The target is a DUF3284 domain-containing protein from Absicoccus.

Target sequence: MEIQMKLKVSAHDFYTLLIQSLINDIQNVTHHTITEQELLGYRYKKKSTQRKGSMIKVHVKKLLPDQEYLVHFTTSIDKSILHYQLTSIDEKHCLVTYTEEYSRFDQQELPASSLRAQKRRAKKMIKAIEQSIIKNSKSKQ

Starting antibody Fv, numbered sequentially along each chain: VH: QVKLVQSGAEVKKPGASVKVSCKASGYTITKHAFAWVRQAPGQGLEWIGEIIPVVDHTNYAQKFQGRATMTADTSTSTVYMELSSLRSEDTAVYYCARRILGSNSLGVWGQGTTVTVSS VL: DIQMTQSPSSLSASVGDRVTITCQASQDIRKYLNWYQQKPGKAPKLLIYYTSYLHSGVPSRFSGSGSGTDYTFTISSLQPEDIATYYCQQKIGTRSTFGGGTKVEIK

Predicted structure:
């Protein structure tokens, strides 16, 4: 599925939050300090909060500052590919093109209702990220 | 497989306007941005501006503010650049070029449109 | 708008030589720099994006580096088919600027 959203935050601020979230996730799971320069190609595993006893393999596939963020999530039964493409509109606005590709290894196709739910969750998540950035910007002032 | 096909050569007089088209064959234009770049005879590349069709947003180089107007027609997968108040210095080959949203580089280029401004 | 100063304006080199072209920006462009090749009578062709990433199908003899205001494009071993004019381009914000170009010829 794919969505496009015009946001009231810069591409730089949105990308910075994505990177901070990725660094925090790695540090919380692995207990290692990691720098942005070490993220590309990084692999780690974490426990699923959705399925007890399941592990999620995370692979950072592409990072292009302020432009592109691509991460693969793999479990024993499925794979998710999360792709952010950020386009500057002006100094305070960006366009986010977000793609999430989901597949099961048993090759069952997903129903159309699952696609609509996936889009709704993605829009809500991206809006929450935008609001978090706006809130943090106001607290610094 | 992406191809940008531009409109044909134009000859114009000073003070006139020219409108160049750029058709993106085989896909919709809502996932891309389109730049216009010109090259005067024997000179380098000059960035004029860009359009982001999905949000109908344009950015122009300072030199072209007020003279260049870029539009997009998503139904025909065509972008346009109009340059007004033409001068002899505007004689150039005009290129359209495409970038994927989330990219700052121009990976696909049209063949160019020669615009000649002469008295 | 950000000024891009490209050097040299032209050069001649022998087949097999290492060729180096530089671009200097009037302010920090944070590696948002692309390199293009243009042969006479043809549209430009993207070679390198984001300072150092090779575009698909571009030979490995082409490379780029730099940061801040100073950027370098290198051909490790010049080939006859590399005769062209090369341009840098910055796109840190919503506006873009090309360098003046470097014409590369074979001695």
């Amino acid at each position: 599925m794919e969505i496009q959203m015009k946001l009231k935050v810069s591409a730089h601020d949105f990308y910075t939050l994505l990177i901070q979230s990725l660094i925090n996730d790695i540090q919380n799971v692995t207990h290692h300090t990691i720098t942005e320069q070490e993220l590309l190609g990084y692999r780690y595993k974490k426990k699923s909060t959705q399925r007890k006893g399941s592990m999620i393999k995370v692979h950072v596939k592409k990072l292009l500052p302020d432009q592109e963020y691509l991460v693969h999530f793999t479990t024993s039964i499925d794979k998710s590919i999360l792709h952010y493409q950020l386009t500057s509109i002006d100094e305070k606005h960006c366009l986010v093109t977000y793609t999430e590709e989901y597949s099961r290894f048993d090759q069952q196709e997903l129903p159309a209702s699952s696609l609509r739910a996936q889009k709704r969750r993605a829009k809500k998540m991206i809006k929450a990220i935008e609001q978090s950035i706006i809130k943090n910007s106001k607290s610094k002032q | 497989q992406v191809k940008l096909v531009q409109s044909g050569a134009e000859v114009k007089k000073p003070g006139a306007s020219v409108k160049v088209s750029c058709k993106a064959s085989g896909y919709t234009i809502t996932k891309h941005a389109f730049a216009w770049v010109r090259q005067a005879p024997g000179q380098g590349l000059e960035w004029i501006g860009e359009i982001i069709p999905v949000v109908d947003h344009t950015n122009y180089a300072q030199k072209f503010q007020g003279r260049a107007t870029m539009t997009a027609d998503t139904s025909t997968s065509t972008v346009y650049m109009e340059l007004s108040s033409l001068r002899s210095e505007d004689t150039a080959v005009y290129y359209c070029a495409r970038r994927i949203l989330g990219s700052n580089s121009l990976g696909v280029w049209g063949q160019g449109t020669t615009v000649t401004v002469s008295s | 708008d950000i000024q891009m100063t490209q050097s040299p304006s032209s050069l001649s080199a022998s087949v097999g030589d290492r060729v180096t072209i530089t671009c200097q920006a009037s302010q920090d462009i944070r590696k948002y720099l692309n390199w293009y090749q243009q042969k006479p009578g043809k549209a430009p062709k993207l070679l390198i994006y984001y300072t150092s990433y090779l575009h698909s199908g571009v030979p490995s003899r082409f490379s780029g580096s730099g940061s801040g205001t100073d950027y370098t494009f290198t051909i490790s071993s010049l080939q006859p088919e590399d005769i062209a004019t090369y341009y840098c381009q910055q796109k840190i914000g919503t506006r873009s600027t090309f360098g003046g170009g470097t014409k590369v010829e074979i001695k």

All structures and effects on binding here are computed estimates, and none has been tested experimentally.

## Step 1: heavy-chain 99

A quick pass on heavy-chain R99Q predicts that it helps binding. This CDR-H3 residue only grazes target T87 as either arginine or glutamine, so its own contacts don't explain the gain. Elsewhere in the heavy chain, I52 and N59 pick up target I89, K31 takes over T30's backbone hydrogen bond to target Q4, and L101 and G102 lose contacts with target T87. The swap is carried forward.

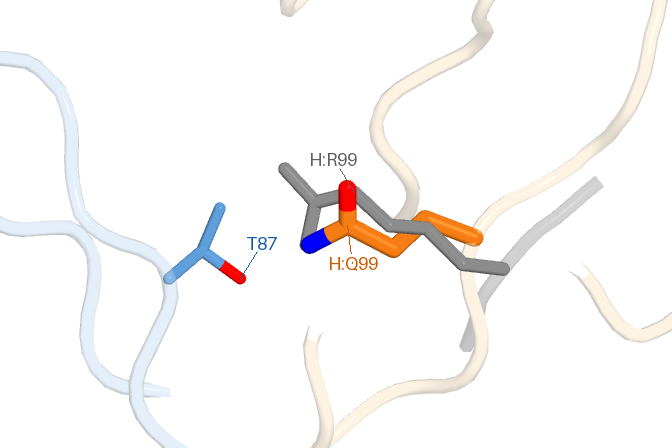
Heavy-chain R99Q beside target T87, with the old side chain in gray, the new one in orange and target residues in blue. Each close-up shows one of several predicted models, with close polar atoms joined by dashes; only those that persist from model to model count as bonds in the text.

## Step 2: light-chain 50

Here's what light-chain Y50T does to this binder: it lowers predicted affinity. The CDR-L2 tyrosine lies against target L64 and P65. Threonine keeps L64 and hydrogen-bonds to target Q67 but gives up P65, while light-chain Y49 and Y53 stop packing against target K62. A broad ring probably covers this patch better than a small polar side chain. Y50 stays.

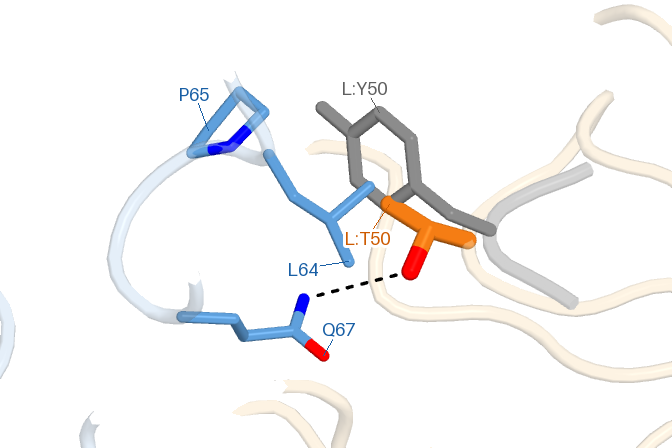
Light-chain Y50T with target L64, P65 and Q67.

## Step 3: heavy-chain 55, 99, 101 and light-chain 94

Relative to the best design so far, heavy-chain V55I/Q99F/L101I with light-chain T94R makes the predicted interaction much weaker. Beforehand, heavy-chain V55 rests on target K6 and I89, and L101 holds target Q85 through packing and a backbone hydrogen bond. The other two positions are peripheral. The variant has no reliable modeled placement, so no single swap can be blamed, and all are dropped.

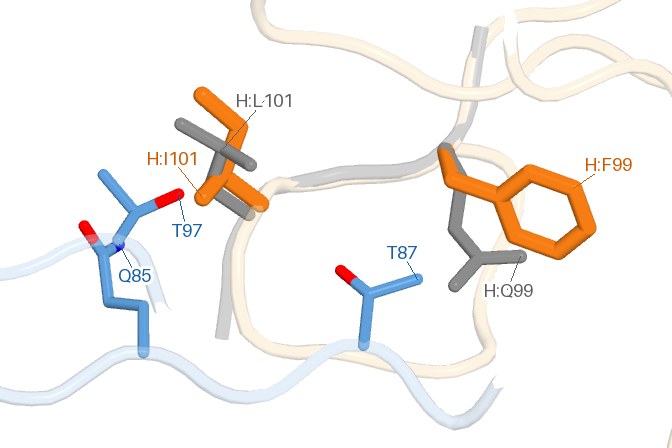
Heavy-chain L101I/Q99F with target Q85, T87 and T97.

## Step 4: heavy-chain 103 and light-chain 49, 50, 53

With heavy-chain S103Y and light-chain Y49R/Y50G/Y53L introduced, predicted affinity falls sharply. The three light-chain tyrosines together cover target K62, L64 and P65, while heavy-chain S103 skims target L64 and Q67. Removing that aromatic surface and putting arginine near a lysine are plausible causes, but the variant's position on the target is too uncertain to tell. None is kept.

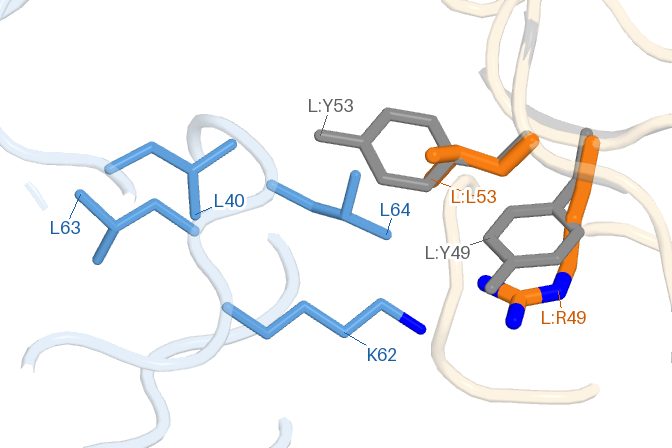
Light-chain Y53L/Y49R laid onto the earlier design's pose, with target L40, K62, L63 and L64.

## Step 5: light-chain 32

As long as light-chain Y32E is included, the binder is expected to track the best design so far closely. The CDR-L1 tyrosine hydrogen-bonds to target D66 and the P65 backbone, and leans on Q67. Glutamate trades these for a hydrogen bond to Q67, which may offset having its negative charge close to D66. Y32 remains for now.

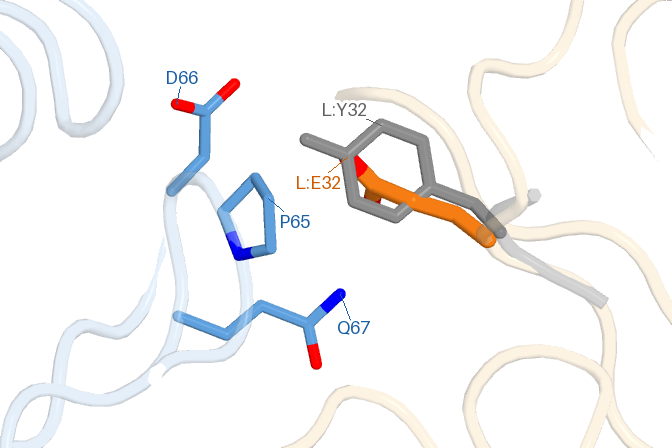
Light-chain Y32E with target P65, D66 and Q67.

## Step 6: heavy-chain 102

Heavy-chain G102N likely makes a much looser binder than the best design so far, according to the prediction. This CDR-H3 glycine sits close to target L64, Q67, E68, Q85 and L86, touching each only lightly. With asparagine, no dependable complex emerges. There may be no room for a side chain, or the loop may need backbone angles that glycine adopts most easily. G102 stays.

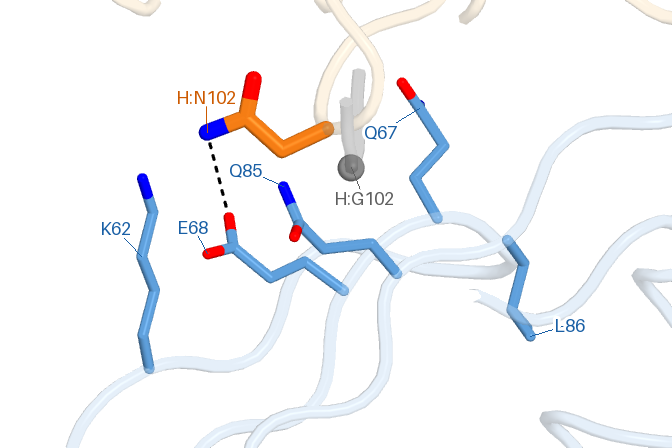
Heavy-chain G102N with target K62, Q67, E68, Q85 and L86.

## Step 7: heavy-chain 31

A quick pass on heavy-chain K31T predicts that it hurts binding. The CDR-H1 lysine lies along target E2 and forms a salt bridge with it. Threonine preserves the backbone hydrogen bond to target Q4 but loses E2, suggesting that lysine's reach and positive charge are what count. K31 is retained.

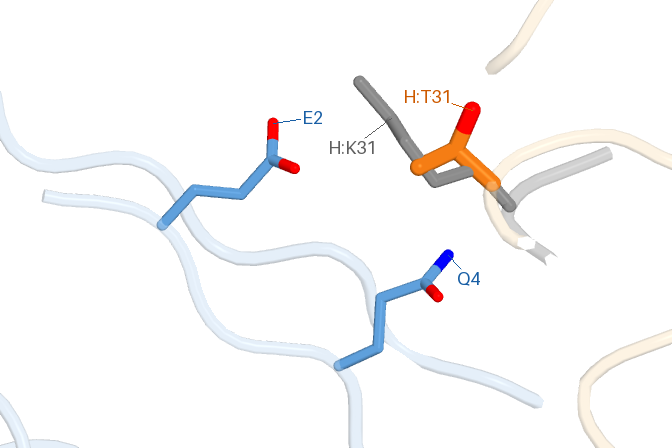
Heavy-chain K31T with target E2 and Q4.

## Step 8: light-chain 49

Here's what light-chain Y49H does to this binder: it leaves predicted affinity about unchanged. This framework tyrosine hydrogen-bonds to target K62 and packs against both K62 and L64, whereas histidine keeps only L64. Light-chain Y53 also slips off K62, and light-chain Y32 settles against target D66. The K62 contacts appear dispensable here. The swap is not adopted.

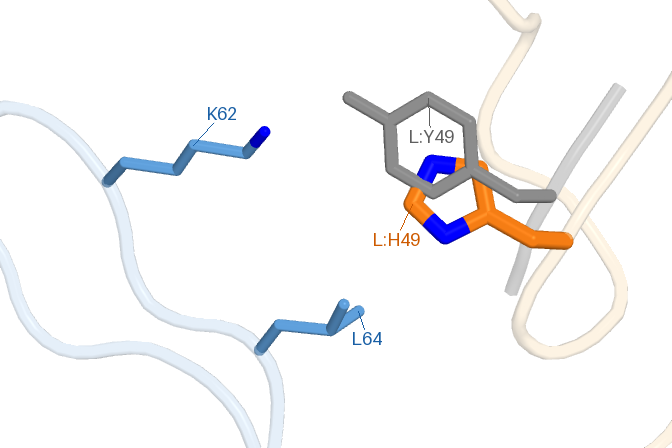
Light-chain Y49H with target K62 and L64.

## Step 9: heavy-chain 52

Relative to the best design so far, heavy-chain I52Y makes the modeled interaction weaker. The CDR-H2 isoleucine packs against target I89. Tyrosine instead meets target T87 and hydrogen-bonds to the S88 backbone. Heavy-chain V55 also loses I89, and contacts with target Q67 and K62 drop away elsewhere. The larger ring probably disrupts a snug aliphatic fit around I89. I52 stays.

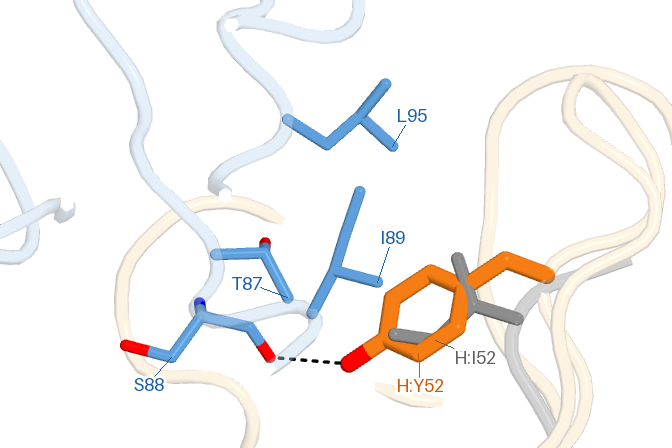
Heavy-chain I52Y with target T87, S88, I89 and L95.

## Step 10: light-chain 32

With light-chain Y32F introduced, predicted affinity rises. Removing the hydroxyl ends the hydrogen bonds to target P65 and D66, but the ring now lies across P65, D66 and Q67. Light-chain Y53 loses its packing against target K62. The wider ring contact may be the benefit, and as Y32E suggests, tyrosine's hydrogen bonds seem replaceable. F32 joins the best design so far.

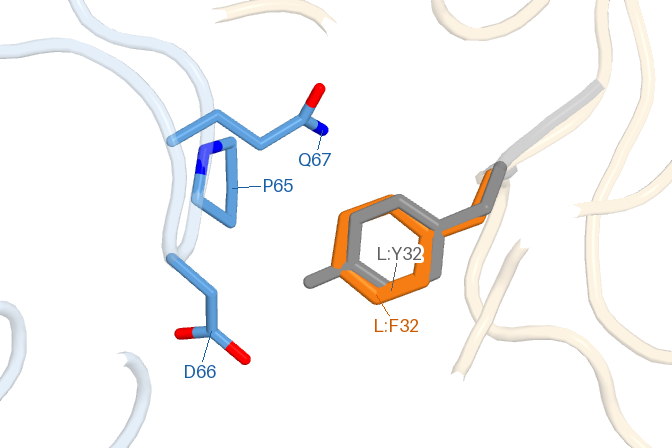
Light-chain Y32F with target P65, D66 and Q67.

## Step 11: light-chain 93

As long as light-chain G93F is included, the binder is predicted to perform much like the best design so far. Neither glycine nor phenylalanine makes a lasting target contact from this CDR-L3 position, so the ring seems tolerated but unused in this setting. The swap is set aside.

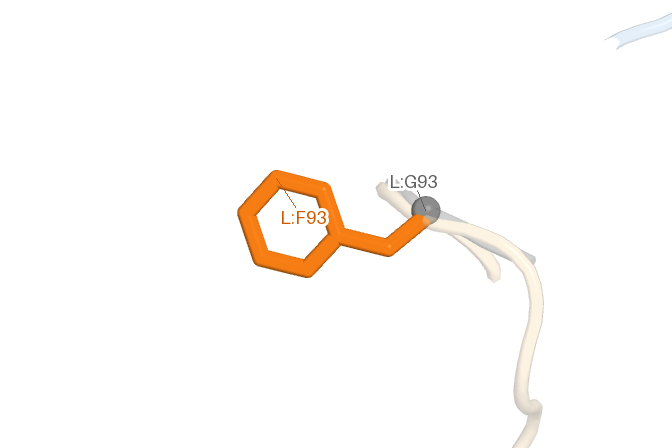
Light-chain G93F, with no target residue close enough to be drawn.

## Step 12: light-chain 31

Light-chain K31G likely leaves the binder neither tighter nor looser in the model. Unlike heavy-chain K31, this CDR-L1 lysine has no stable partner on the target, and glycine finds none either. That probably explains why removing the side chain costs so little. The lysine stays.

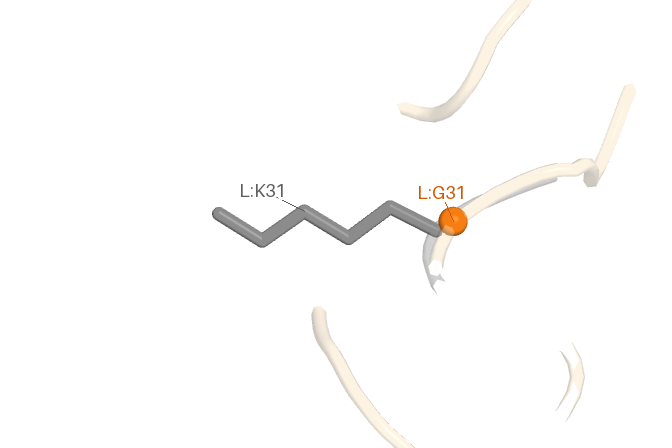
Light-chain K31G, with no target residue near enough to show.

## Step 13: light-chain 30

A quick pass on light-chain R30Q predicts that it is binding-neutral. The CDR-L1 arginine forms a salt bridge with target D66, while glutamine makes no consistent contact. Meanwhile, heavy-chain N104 shifts its hydrogen bonding from target Q67 to L86 and T87. The salt bridge may contribute little, or that rearrangement may compensate. R30 remains for now.

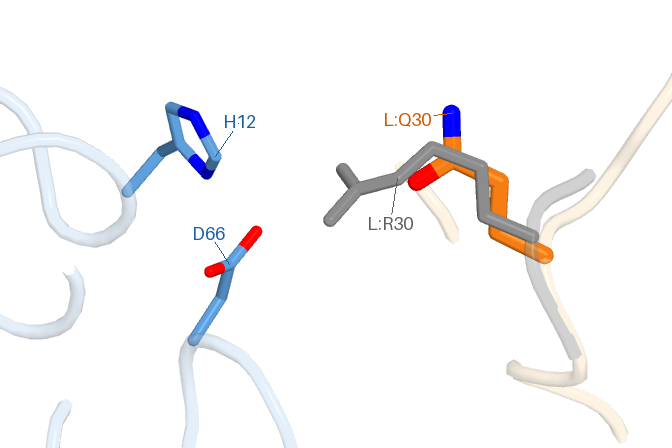
Light-chain R30Q with target H12 and D66.

## Step 14: heavy-chain 54, 55, 103 and light-chain 53

Here's what heavy-chain V54L/V55I/S103L with light-chain Y53A does to this binder: it greatly lowers predicted affinity. In the heavy chain, L54 keeps target L95 and adds Q4, I55 keeps target K6 and I89, and L103 packs against target L64. However, heavy-chain K31 and N59 lose their hydrogen bonds to target Q4 and I89, and light-chain A53 loses tyrosine's faint contacts. The extra bulk may nudge the heavy chain out of place, though the contacts hardly explain so large a drop. All four swaps are discarded.

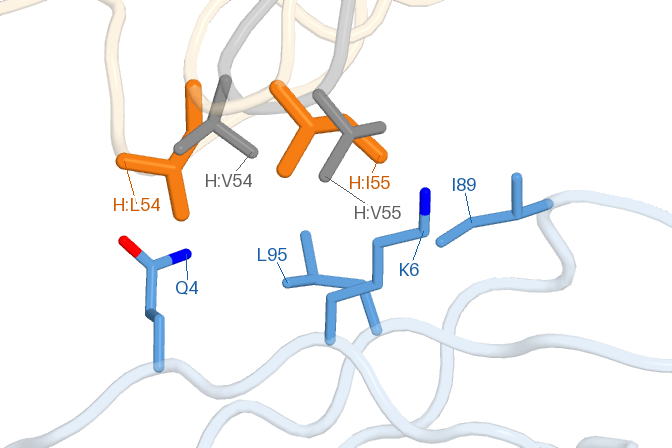
Heavy-chain V55I/V54L with target Q4, K6, I89 and L95.

## Step 15: heavy-chain 54, 101, 102 and light-chain 50

Relative to the best design so far, heavy-chain V54G/L101A/G102D with light-chain Y50W makes the predicted interaction far weaker. The variant cannot be placed with confidence. It trims heavy-chain side chains that pack against target L95 and Q85, and enlarges the light-chain ring over target L64 and P65. Given G102N, the aspartate near target E68 is a suspect, but its effect is not isolated. None is kept.

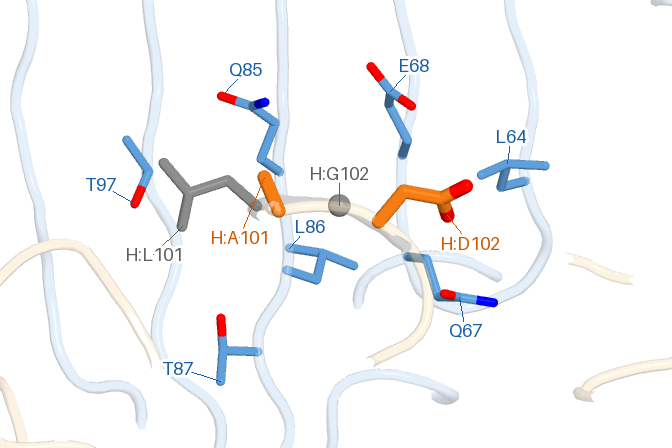
Heavy-chain G102D/L101A laid onto the earlier design's pose, with target L64, Q67, E68, Q85, L86, T87 and T97.

## Step 16: heavy-chain 33 and light-chain 30, 32, 93

With heavy-chain A33P and light-chain R30H/F32R/G93F introduced, predicted affinity rises. Light-chain R32 gives up phenylalanine's packing, hydrogen-bonds to the target P65 backbone and takes over the D66 salt bridge from position 30, where histidine has no lasting contact. Light-chain F93, idle in step 11, now lies against target S88, D90 and E91. Heavy-chain P33, like alanine, only brushes target T87.

Elsewhere, heavy-chain L101 gains target T97, and heavy-chain G102 and light-chain Y50 engage target Q67, while heavy-chain N59 and N104 lose hydrogen bonds. The swaps may work together, and none can be credited alone. All are carried forward.

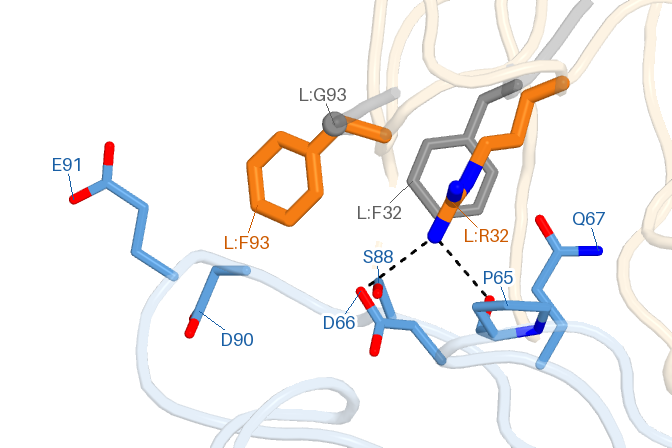
Light-chain F32R/G93F with target P65, D66, Q67, S88, D90 and E91.

## Step 17: heavy-chain 30, 101 and light-chain 50, 94

As long as heavy-chain T30S/L101R and light-chain Y50W/T94V are included, the binder is expected to match the best design so far closely. Heavy-chain R101 preserves leucine's contacts with target Q85 and T97 and adds a salt bridge to target E2, while heavy-chain position 30 still only grazes target Q4. Light-chain W50 covers the same residues as tyrosine, and light-chain V94 adds target I89 to S88. The added contacts bring no clear net gain, so the set is not adopted.

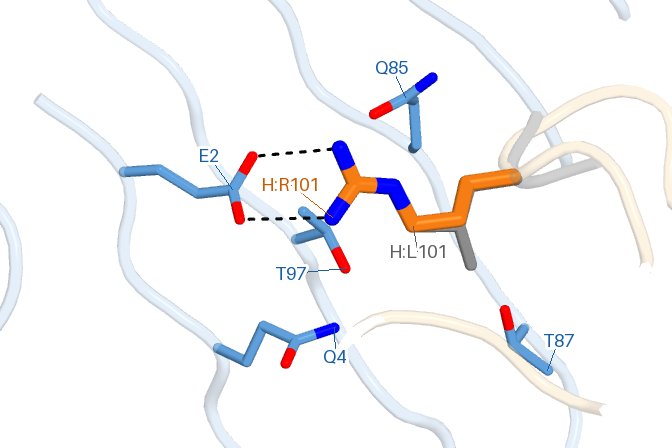
Heavy-chain L101R with target E2, Q4, Q85, T87 and T97.

## The resulting design

The best design overall comes from step 16 and differs from the start by heavy-chain A33P/R99Q and light-chain R30H/Y32R/G93F. It is predicted to bind far better than the start, with a confidently modeled interface.

Final sequence: VH: QVKLVQSGAEVKKPGASVKVSCKASGYTITKHPFAWVRQAPGQGLEWIGEIIPVVDHTNYAQKFQGRATMTADTSTSTVYMELSSLRSEDTAVYYCARQILGSNSLGVWGQGTTVTVSS VL: DIQMTQSPSSLSASVGDRVTITCQASQDIHKRLNWYQQKPGKAPKLLIYYTSYLHSGVPSRFSGSGSGTDYTFTISSLQPEDIATYYCQQKIFTRSTFGGGTKVEIK

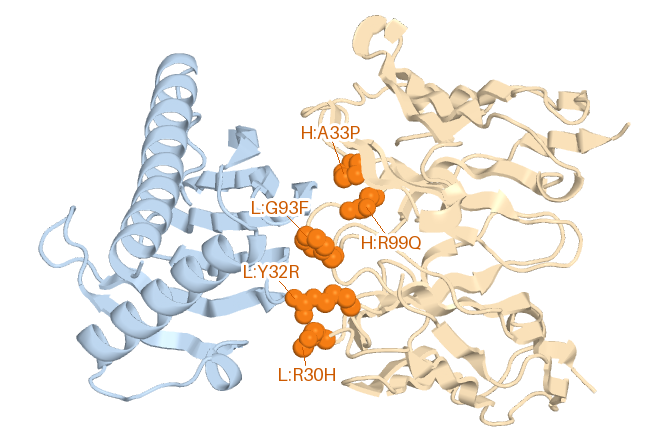
The whole final complex, with the target in pale blue, the binder in pale orange and side chains that differ from the start as orange spheres.

## What this target wants

On the target's strands, the predictions favor a long positive side chain at heavy-chain 31 for target E2, and compact aliphatic residues at heavy-chain 52, 54 and 55 around target I89 and L95. Heavy-chain H57 adds a hydrogen bond to the I89 backbone. In CDR-H3, they favor glutamine over arginine at 99, a long side chain at 101 against target Q85 and T97, and glycine at 102 beside target Q67.

In the light chain, they favor a large aromatic residue at 50 over target L64 and P65, flanked by rings at 49 and 53. Position 32 accepts varied chemistry near target D66: phenylalanine helps alone, and arginine belongs to the best combination. F93 reaches the target only in that combination, while light-chain 30 and 31 appear permissive.

The predictions argue against adding a side chain at heavy-chain 102, putting a bulky ring at heavy-chain 52, or shortening heavy-chain 31 or light-chain 50. They also discourage enlarging heavy-chain 54, 55 and 103 together, though that evidence comes only from combined swaps.